The binder covers a patch of strands and flanking loops on a peptidase S24/S26A/S26B/S26C domain-containing protein from Bifidobacteriaceae. This surface offers hydrophobic side chains, exposed backbone and scattered charges.

Target sequence: MAVPMALEAVHAGFPSVAQDYFDGDFSFDDNVITHPDTTFVMAVAGDSMEGAGIFDGDILVVDRSLAAEENSIVIAAINGELTVKRLIMGADNRPLLHPENPQYPDIPLYLEQEVVIWGVVIGNFHWQNSYARHSRPLEADAAGKPDWEGRNGMQPL

The starting design is an 87-residue minibinder: MSEEFKRLVKELFEEVLEKGEIEFETEDGDEFYFRRIPVSEDKNGVYSIWKSDKKFKIRLAPDLDMLINFMGQVPDPAEKMLRERSQ

This is the structural model for those sequences.
Amino acid sequence: MAVPMALEAVHAGFPSVAQDYFDGDFSFDDNVITHPDTTFVMAVAGDSMEGAGIFDGDILVVDRSLAAEENSIVIAAINGELTVKRLIMGADNRPLLHPENPQYPDIPLYLEQEVVIWGVVIGNFHWQNSYARHSRPLEADAAGKPDWEGRNGMQPL
Amino acid sequence: MSEEFKRLVKELFEEVLEKGEIEFETEDGDEFYFRRIPVSEDKNGVYSIWKSDKKFKIRLAPDLDMLINFMGQVPDPAEKMLRERSQ
Repeated sequence: MAVPMALEAVHAGFPSVAQDYFDGDFSFDDNVITHPDTTFVMAVAGDSMEGAGIFDGDILVVDRSLAAEENSIVIAAINGELTVKRLIMGADNRPLLHPENPQYPDIPLYLEQEVVIWGVVIGNFHWQNSYARHSRPLEADAAGKPDWEGRNGMQPL
Repeated sequence: MSEEFKRLVKELFEEVLEKGEIEFETEDGDEFYFRRIPVSEDKNGVYSIWKSDKKFKIRLAPDLDMLINFMGQVPDPAEKMLRERSQ
């Protein structure tokens, strides 16, 4: 389904002379989900990524066809439990999983724990309308509980 | 990418499924790690890591096509690794 797209960017902060007209169409299916066969949505539980603008209750869009690189936000399976973290190069030139919240520790990939990068997060949807948050119509599906059927699937590690 | 490259990656894929794990460092210092991993009840894929001094790529390849795609994203290191391993 396509919707109109603004021709000019909206400036956050100071007002600017707006060119308030819309043209063309924008489709999430065409512009955001470029690999539908490998793209999944998952709900966020917890606060370990708040520094990256990912909050509890957000919907993540995850593409499993993408290779994870430095600064990718990823879904990682750690001992069978899924978590969202940023993948960075550590000081020892080894990749590690970095939470965007100082309350949580980094997780080295080279430890003997089973760590698998499951997919790359390409974006998130954060509800700004409090009605949508209170009504969360698919909380079970939005919570992403099949592999996360335990309440602890998105726990900090 | 060439048919020869795809054939060599197929051989690598089959070898990872047979041995479970392959780790290799090229003469130029590119490191490759591959591990067989279940992706469904009756299907194994290949968890793949390439690392150099400053860059890395990581992905779970559920099948051969995705491993070919992964290796094609680092074609020069991948070709060197395949050549050096076939000593």

All structures and binding effects here are computed, and none is measured. At the outset, the binder's fourth strand lies along the target's S65 to E70 loop, with a backbone hydrogen bond between binder I58 and target A68. Each variant is built on the baseline, the best design so far, and compared with it. Replacements are always in the binder.

We begin with R35K, in the second strand, where arginine grazes target V115 and V116. The variant is predicted to associate less readily than the baseline. Lysine finds no lasting partner, although binder K57 gains contact with target A67. Arginine's longer reach may matter, but the contacts do not settle this.

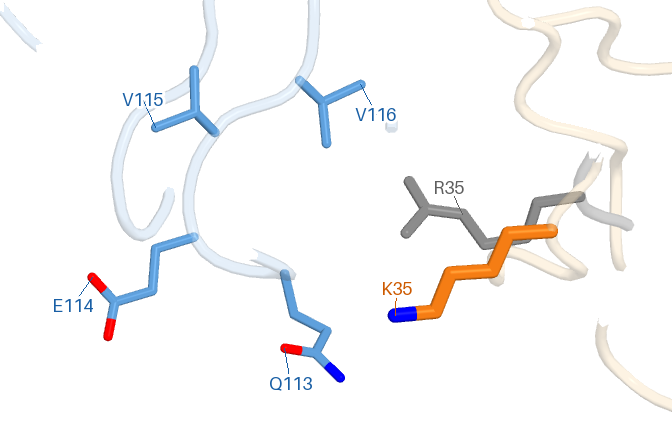
R35K beside target Q113 to V116, with the old side chain gray, the new one orange and target residues blue. In every panel, a dashed line is a polar contact in that particular model; the text follows the consensus of the predictions, so the two can differ.

D53P/K57Y replaces a loop aspartate that brushes target M89 and N93, and a fourth-strand lysine that forms a salt bridge with target E69. The prediction is a large impairment, with no reliable bound arrangement. Losing the charge pair is a plausible cause, though proline could also distort the loop.

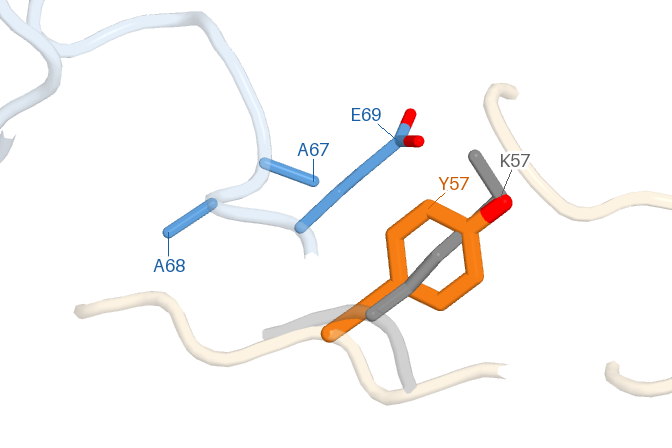
K57Y beside target A67, A68 and E69.

In Y47G/R59A, the original third-strand tyrosine rests on target V116 and I117 and hydrogen-bonds to the I117 backbone. The fourth-strand arginine bonds to the backbone of target S65 and lies against L66 and A67. Modelled binding moves sharply downward, and the binder's placement becomes uncertain. Both side chains are cut back, so either loss could be responsible.

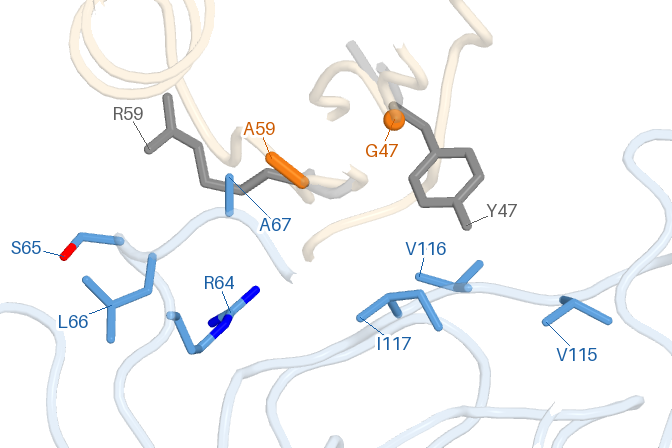
Y47G/R59A with target R64 to A67 and V115 to I117.

F56W/Q73Y alters a fourth-strand phenylalanine nestled among target E69, E70, L87, I88, M89 and P95, and a second-helix glutamine that skims target A67. In the model, the pair appears to impair binding severely, leaving no dependable complex. Tryptophan may be too bulky for this largely hydrophobic pocket, but its effect cannot be separated from the tyrosine's.

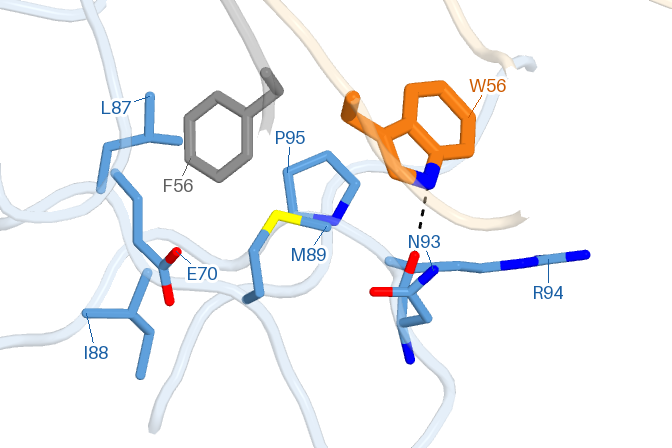
F56W among target E70, L87 to M89 and N93 to P95.

K51L changes a third-strand lysine in marginal contact with target N93, R94 and P95. This variant is expected to associate more readily than the baseline, and it is carried forward. Leucine settles against target M89, R94 and P95. Binder E31 gains a salt bridge to target R94 and binder Y33 a hydrogen bond to the target L111 backbone, while binder I58 leaves target L87. Leucine probably adds nonpolar packing while removing a positive charge beside the target's arginine.

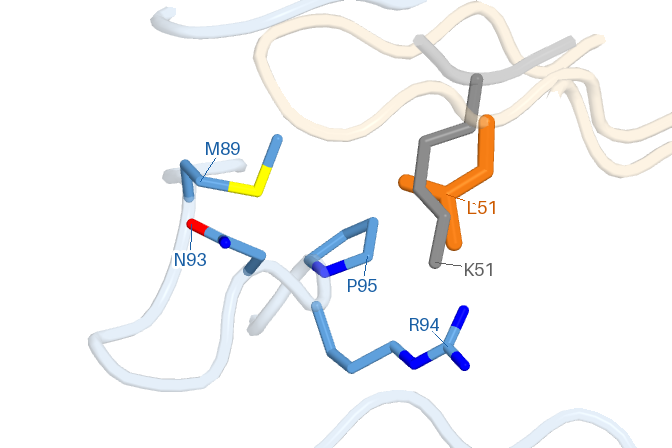
K51L beside target M89, N93, R94 and P95.

Y47G alone removes the ring lying on target V116 and I117, along with its hydrogen bond to the target backbone. A large impairment is predicted. Glycine holds no stable contact, and binder Y33 loses its bond to target L111. New contacts from binder L60 to target V116 and binder Q73 to target S65 do not compensate. The tyrosine seems to anchor the binder on this target strand, though glycine may also loosen the binder's own sheet.

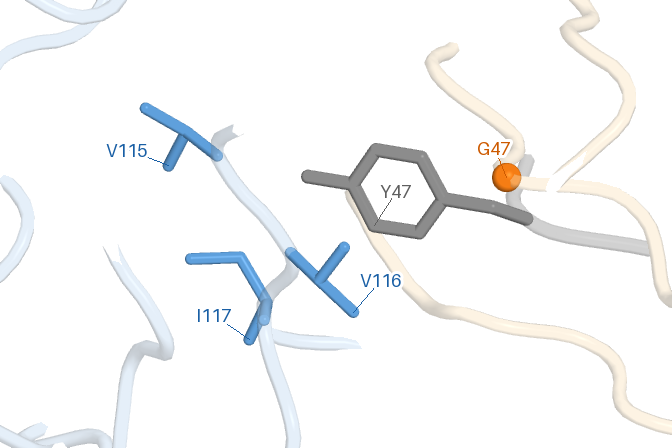
Y47G beside target V115, V116 and I117.

K43Y/F56R pairs a third-strand position that has no regular partner with the phenylalanine in the target's L87, M89 and P95 pocket. Computed binding falls steeply, and no trustworthy arrangement emerges. Burying arginine's charge among hydrophobic groups is the likelier cause, although this variant does not isolate it.

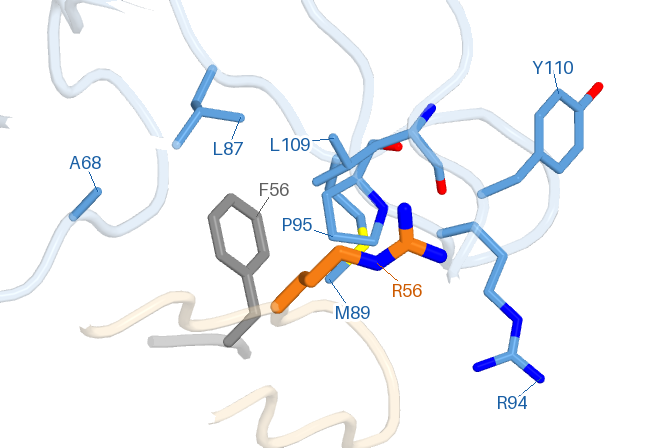
F56R laid onto the earlier design's pose, near target residues including L87, M89, R94 and P95.

R35Y returns to the arginine, which now lightly touches target L111, Q113, V115 and V116. As modelled, the replacement appears to weaken binding greatly. Tyrosine lies against target L111 and E112 and bonds to the L111 backbone, while binder Y33 loses its own bond there. Binder I49 and Q73 also gain contacts, with target L111 and S65 respectively. Extra contacts evidently need not help, and these do not explain the size of the loss.

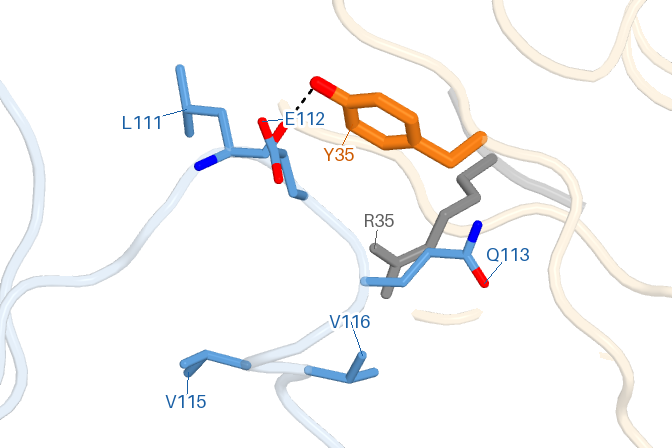
R35Y beside target L111, E112, Q113, V115 and V116.

F56T puts a small polar residue where the ring meets target L87, I88, M89 and P95. The variant is predicted to associate far less readily than the baseline and cannot be placed with confidence. Since this replacement stands alone, it shows that the position matters, probably because phenylalanine fills the pocket and threonine cannot.

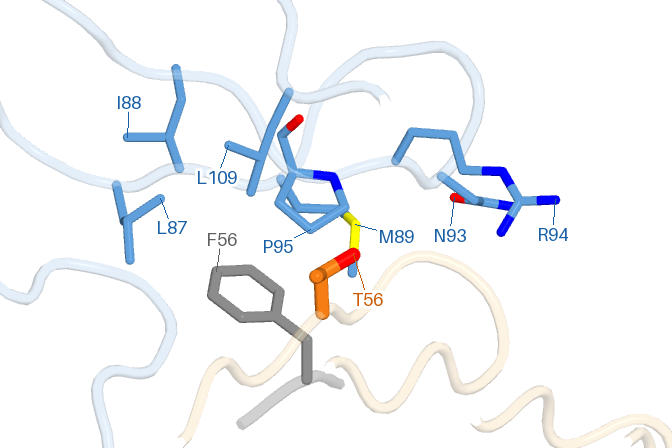
F56T laid onto the earlier design's pose, among target L87 to M89, N93 to P95 and L109.

S40D/P62E changes a second-strand serine that just reaches target E149 and a loop proline resting on target W148. The prediction is an improvement, and both join K51L in the baseline. Binder D40 forms a salt bridge with target K145, despite the like charge of target E149 nearby, and binder E62 forms one with target R64. Binder V39 adds a backbone hydrogen bond to target K145, while binder M66 eases away from target S65. Complementary charge likely explains the gain, without showing which replacement contributes more.

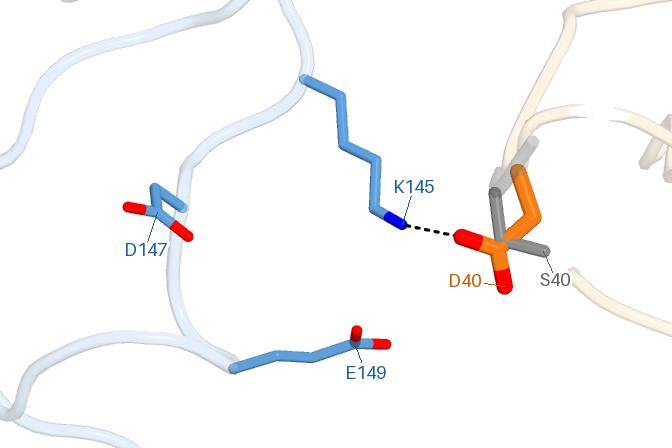
S40D beside target K145, D147 and E149.

M66F/F70M swaps residues in the second helix, where methionine grazes target R64 and S65 and phenylalanine covers target A67. Modelled binding drops a long way. Binder F66 now presses on target R64 and S65, but binder M70 has no lasting contact, and binder R59 loses its hold on target S65 and L66. The new ring may displace that arginine, or the old ring may be missed.

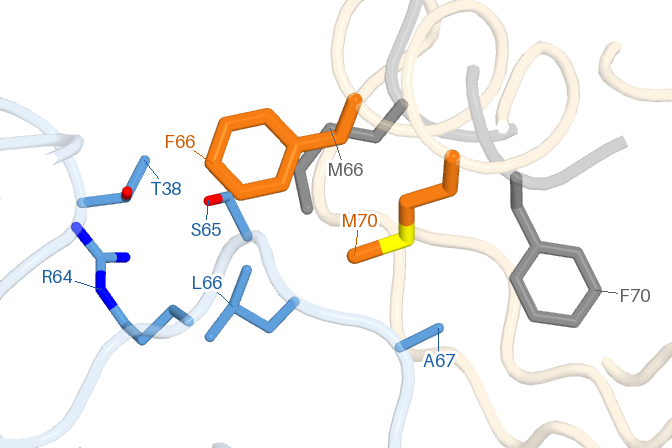
M66F/F70M with target T38 and R64 to A67.

K57E/L60F acts on the fourth strand, where lysine lies against target A67 and pairs with E69, and leucine touches target W118. The model suggests badly impaired binding, with no settled complex. Glutamate would be expected to repel target E69, and the larger residue at binder position 60 may also crowd the interface.

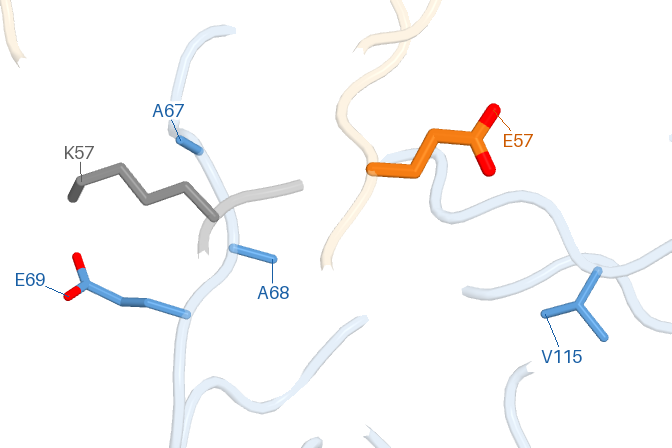
K57E laid onto the earlier design's pose, near target A67, A68, E69 and V115.

D40E/Y47D lengthens the acid paired with target K145 and replaces the tyrosine on target V116 and I117. Association is predicted to be much poorer than the baseline's, and the bound geometry is unresolved. Aspartate suits that nonpolar surface poorly, consistent with the cost of losing the ring in Y47G, although D40E may contribute.

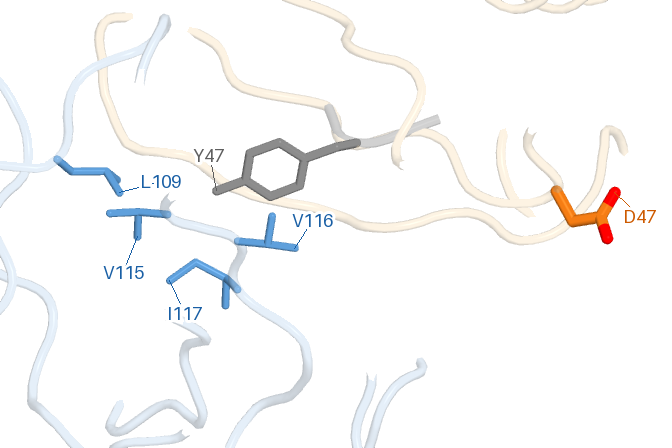
Y47D laid onto the earlier design's pose, near target L109 and V115 to I117.

P38F/L51A changes a second-strand proline at the fringe of target W118 and the leucine now resting on target R94. A major impairment is predicted, with no credible placement. Alanine probably gives up leucine's packing, while replacing proline may reshape the strand.

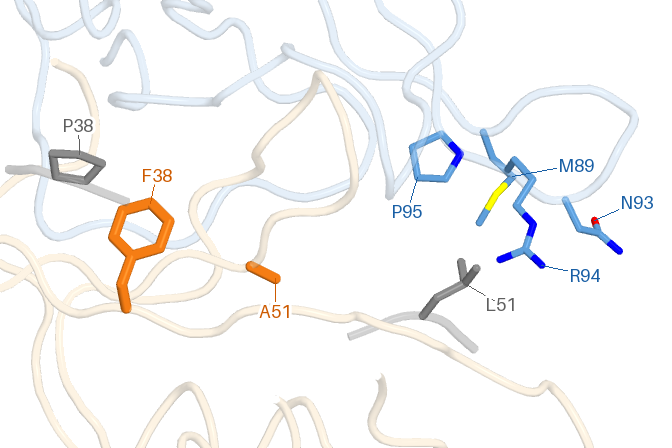
P38F/L51A laid onto the earlier design's pose, with target M89 and N93 to P95.

L51F/F56L exchanges the leucine on target R94 and the phenylalanine in the neighbouring pocket. Computed binding moves far downward. Binder F51 touches only target M89, binder L56 keeps only target L87 and M89, and binder E31 loses its salt bridge to target R94. Composition is unchanged, so shape at each position seems to matter beyond hydrophobicity.

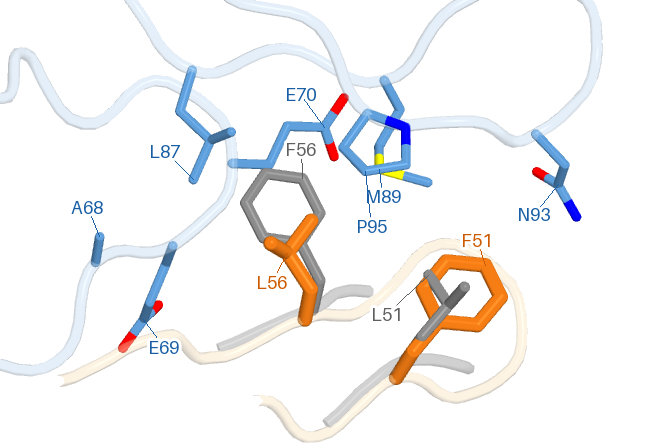
L51F/F56L among target A68 to E70, L87, M89, N93 and P95.

D40S restores serine where aspartate pairs with target K145 near E149. In the model, this appears to impair binding. Serine merely brushes target D147, binder V39 loses its bond to target K145, and binder L60 leaves target W118. Because binder E62 is retained, the comparison isolates a benefit from aspartate, whose attraction to the lysine apparently outweighs the nearby repulsion.

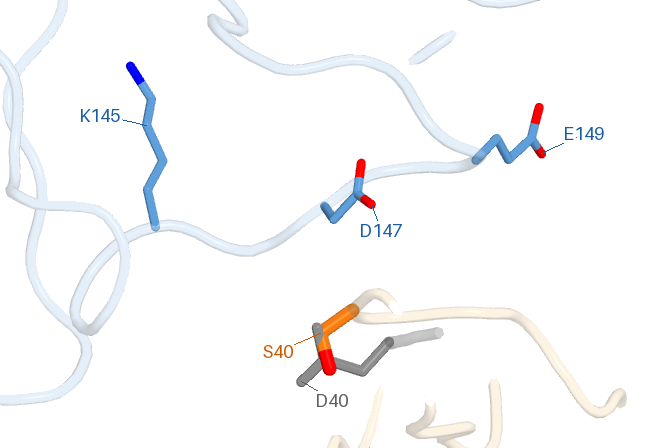
D40S beside target K145, D147 and E149.

Y47L/R59E replaces the tyrosine on target V116 and I117 and the arginine along target S65 to A67, both hydrogen-bonded to target backbone. The variant is expected to associate far less readily, and no convincing complex is found. Neither new side chain can ordinarily donate a hydrogen bond, which may explain the loss, but their separate effects are unknown.

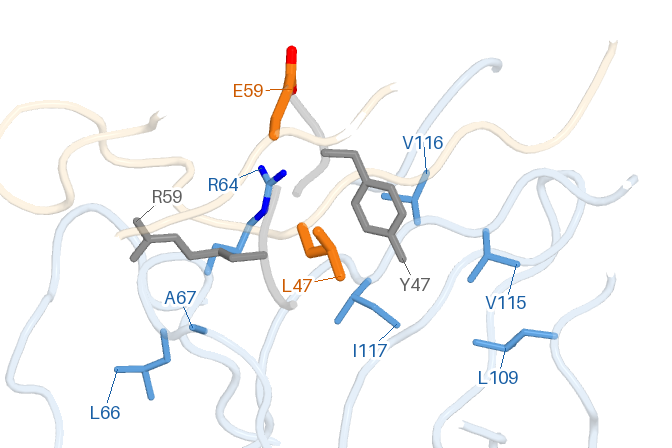
Y47L/R59E with target R64, L66, A67, L109 and V115 to I117.

The best design overall carries S40D/K51L/P62E and is predicted to bind far better than the start, with a confidently modelled interface.

Final sequence: MSEEFKRLVKELFEEVLEKGEIEFETEDGDEFYFRRIPVDEDKNGVYSIWLSDKKFKIRLAEDLDMLINFMGQVPDPAEKMLRERSQ

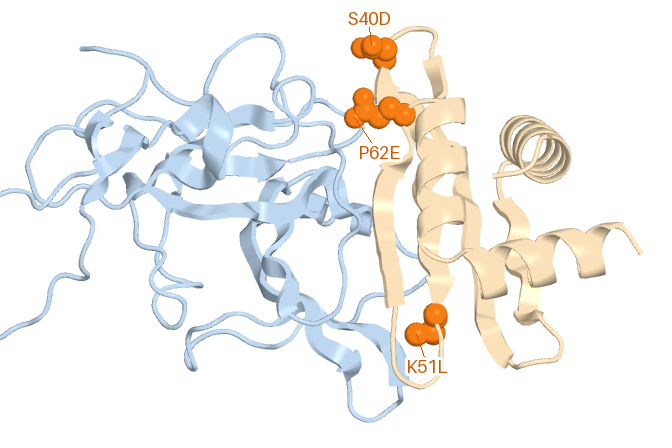
The whole final complex, with the target pale blue, the binder pale orange and the S40D/K51L/P62E side chains as orange spheres.

On this target, the predictions favor aromatic anchors: phenylalanine at binder position 56, in the target's L87, I88, M89 and P95 pocket, and tyrosine at 47, on target V116 and I117. Single replacements also support leucine at 51 against target R94, aspartate at 40 facing target K145, and arginine at 35, whose role remains unclear.

Paired replacements give less direct support for binder K57 opposite target E69, binder E62 opposite target R64, and binder R59 and F70 along the target's S65 to A67 loop. The predictions argue against shrinking, charging or relocating the anchors, against reversing charges along the fourth strand, and against giving up the hydrogen bonds from binder Y47 and R59 to the target's backbone. They favor keeping that core intact and matching the target's shape and charge around its edges.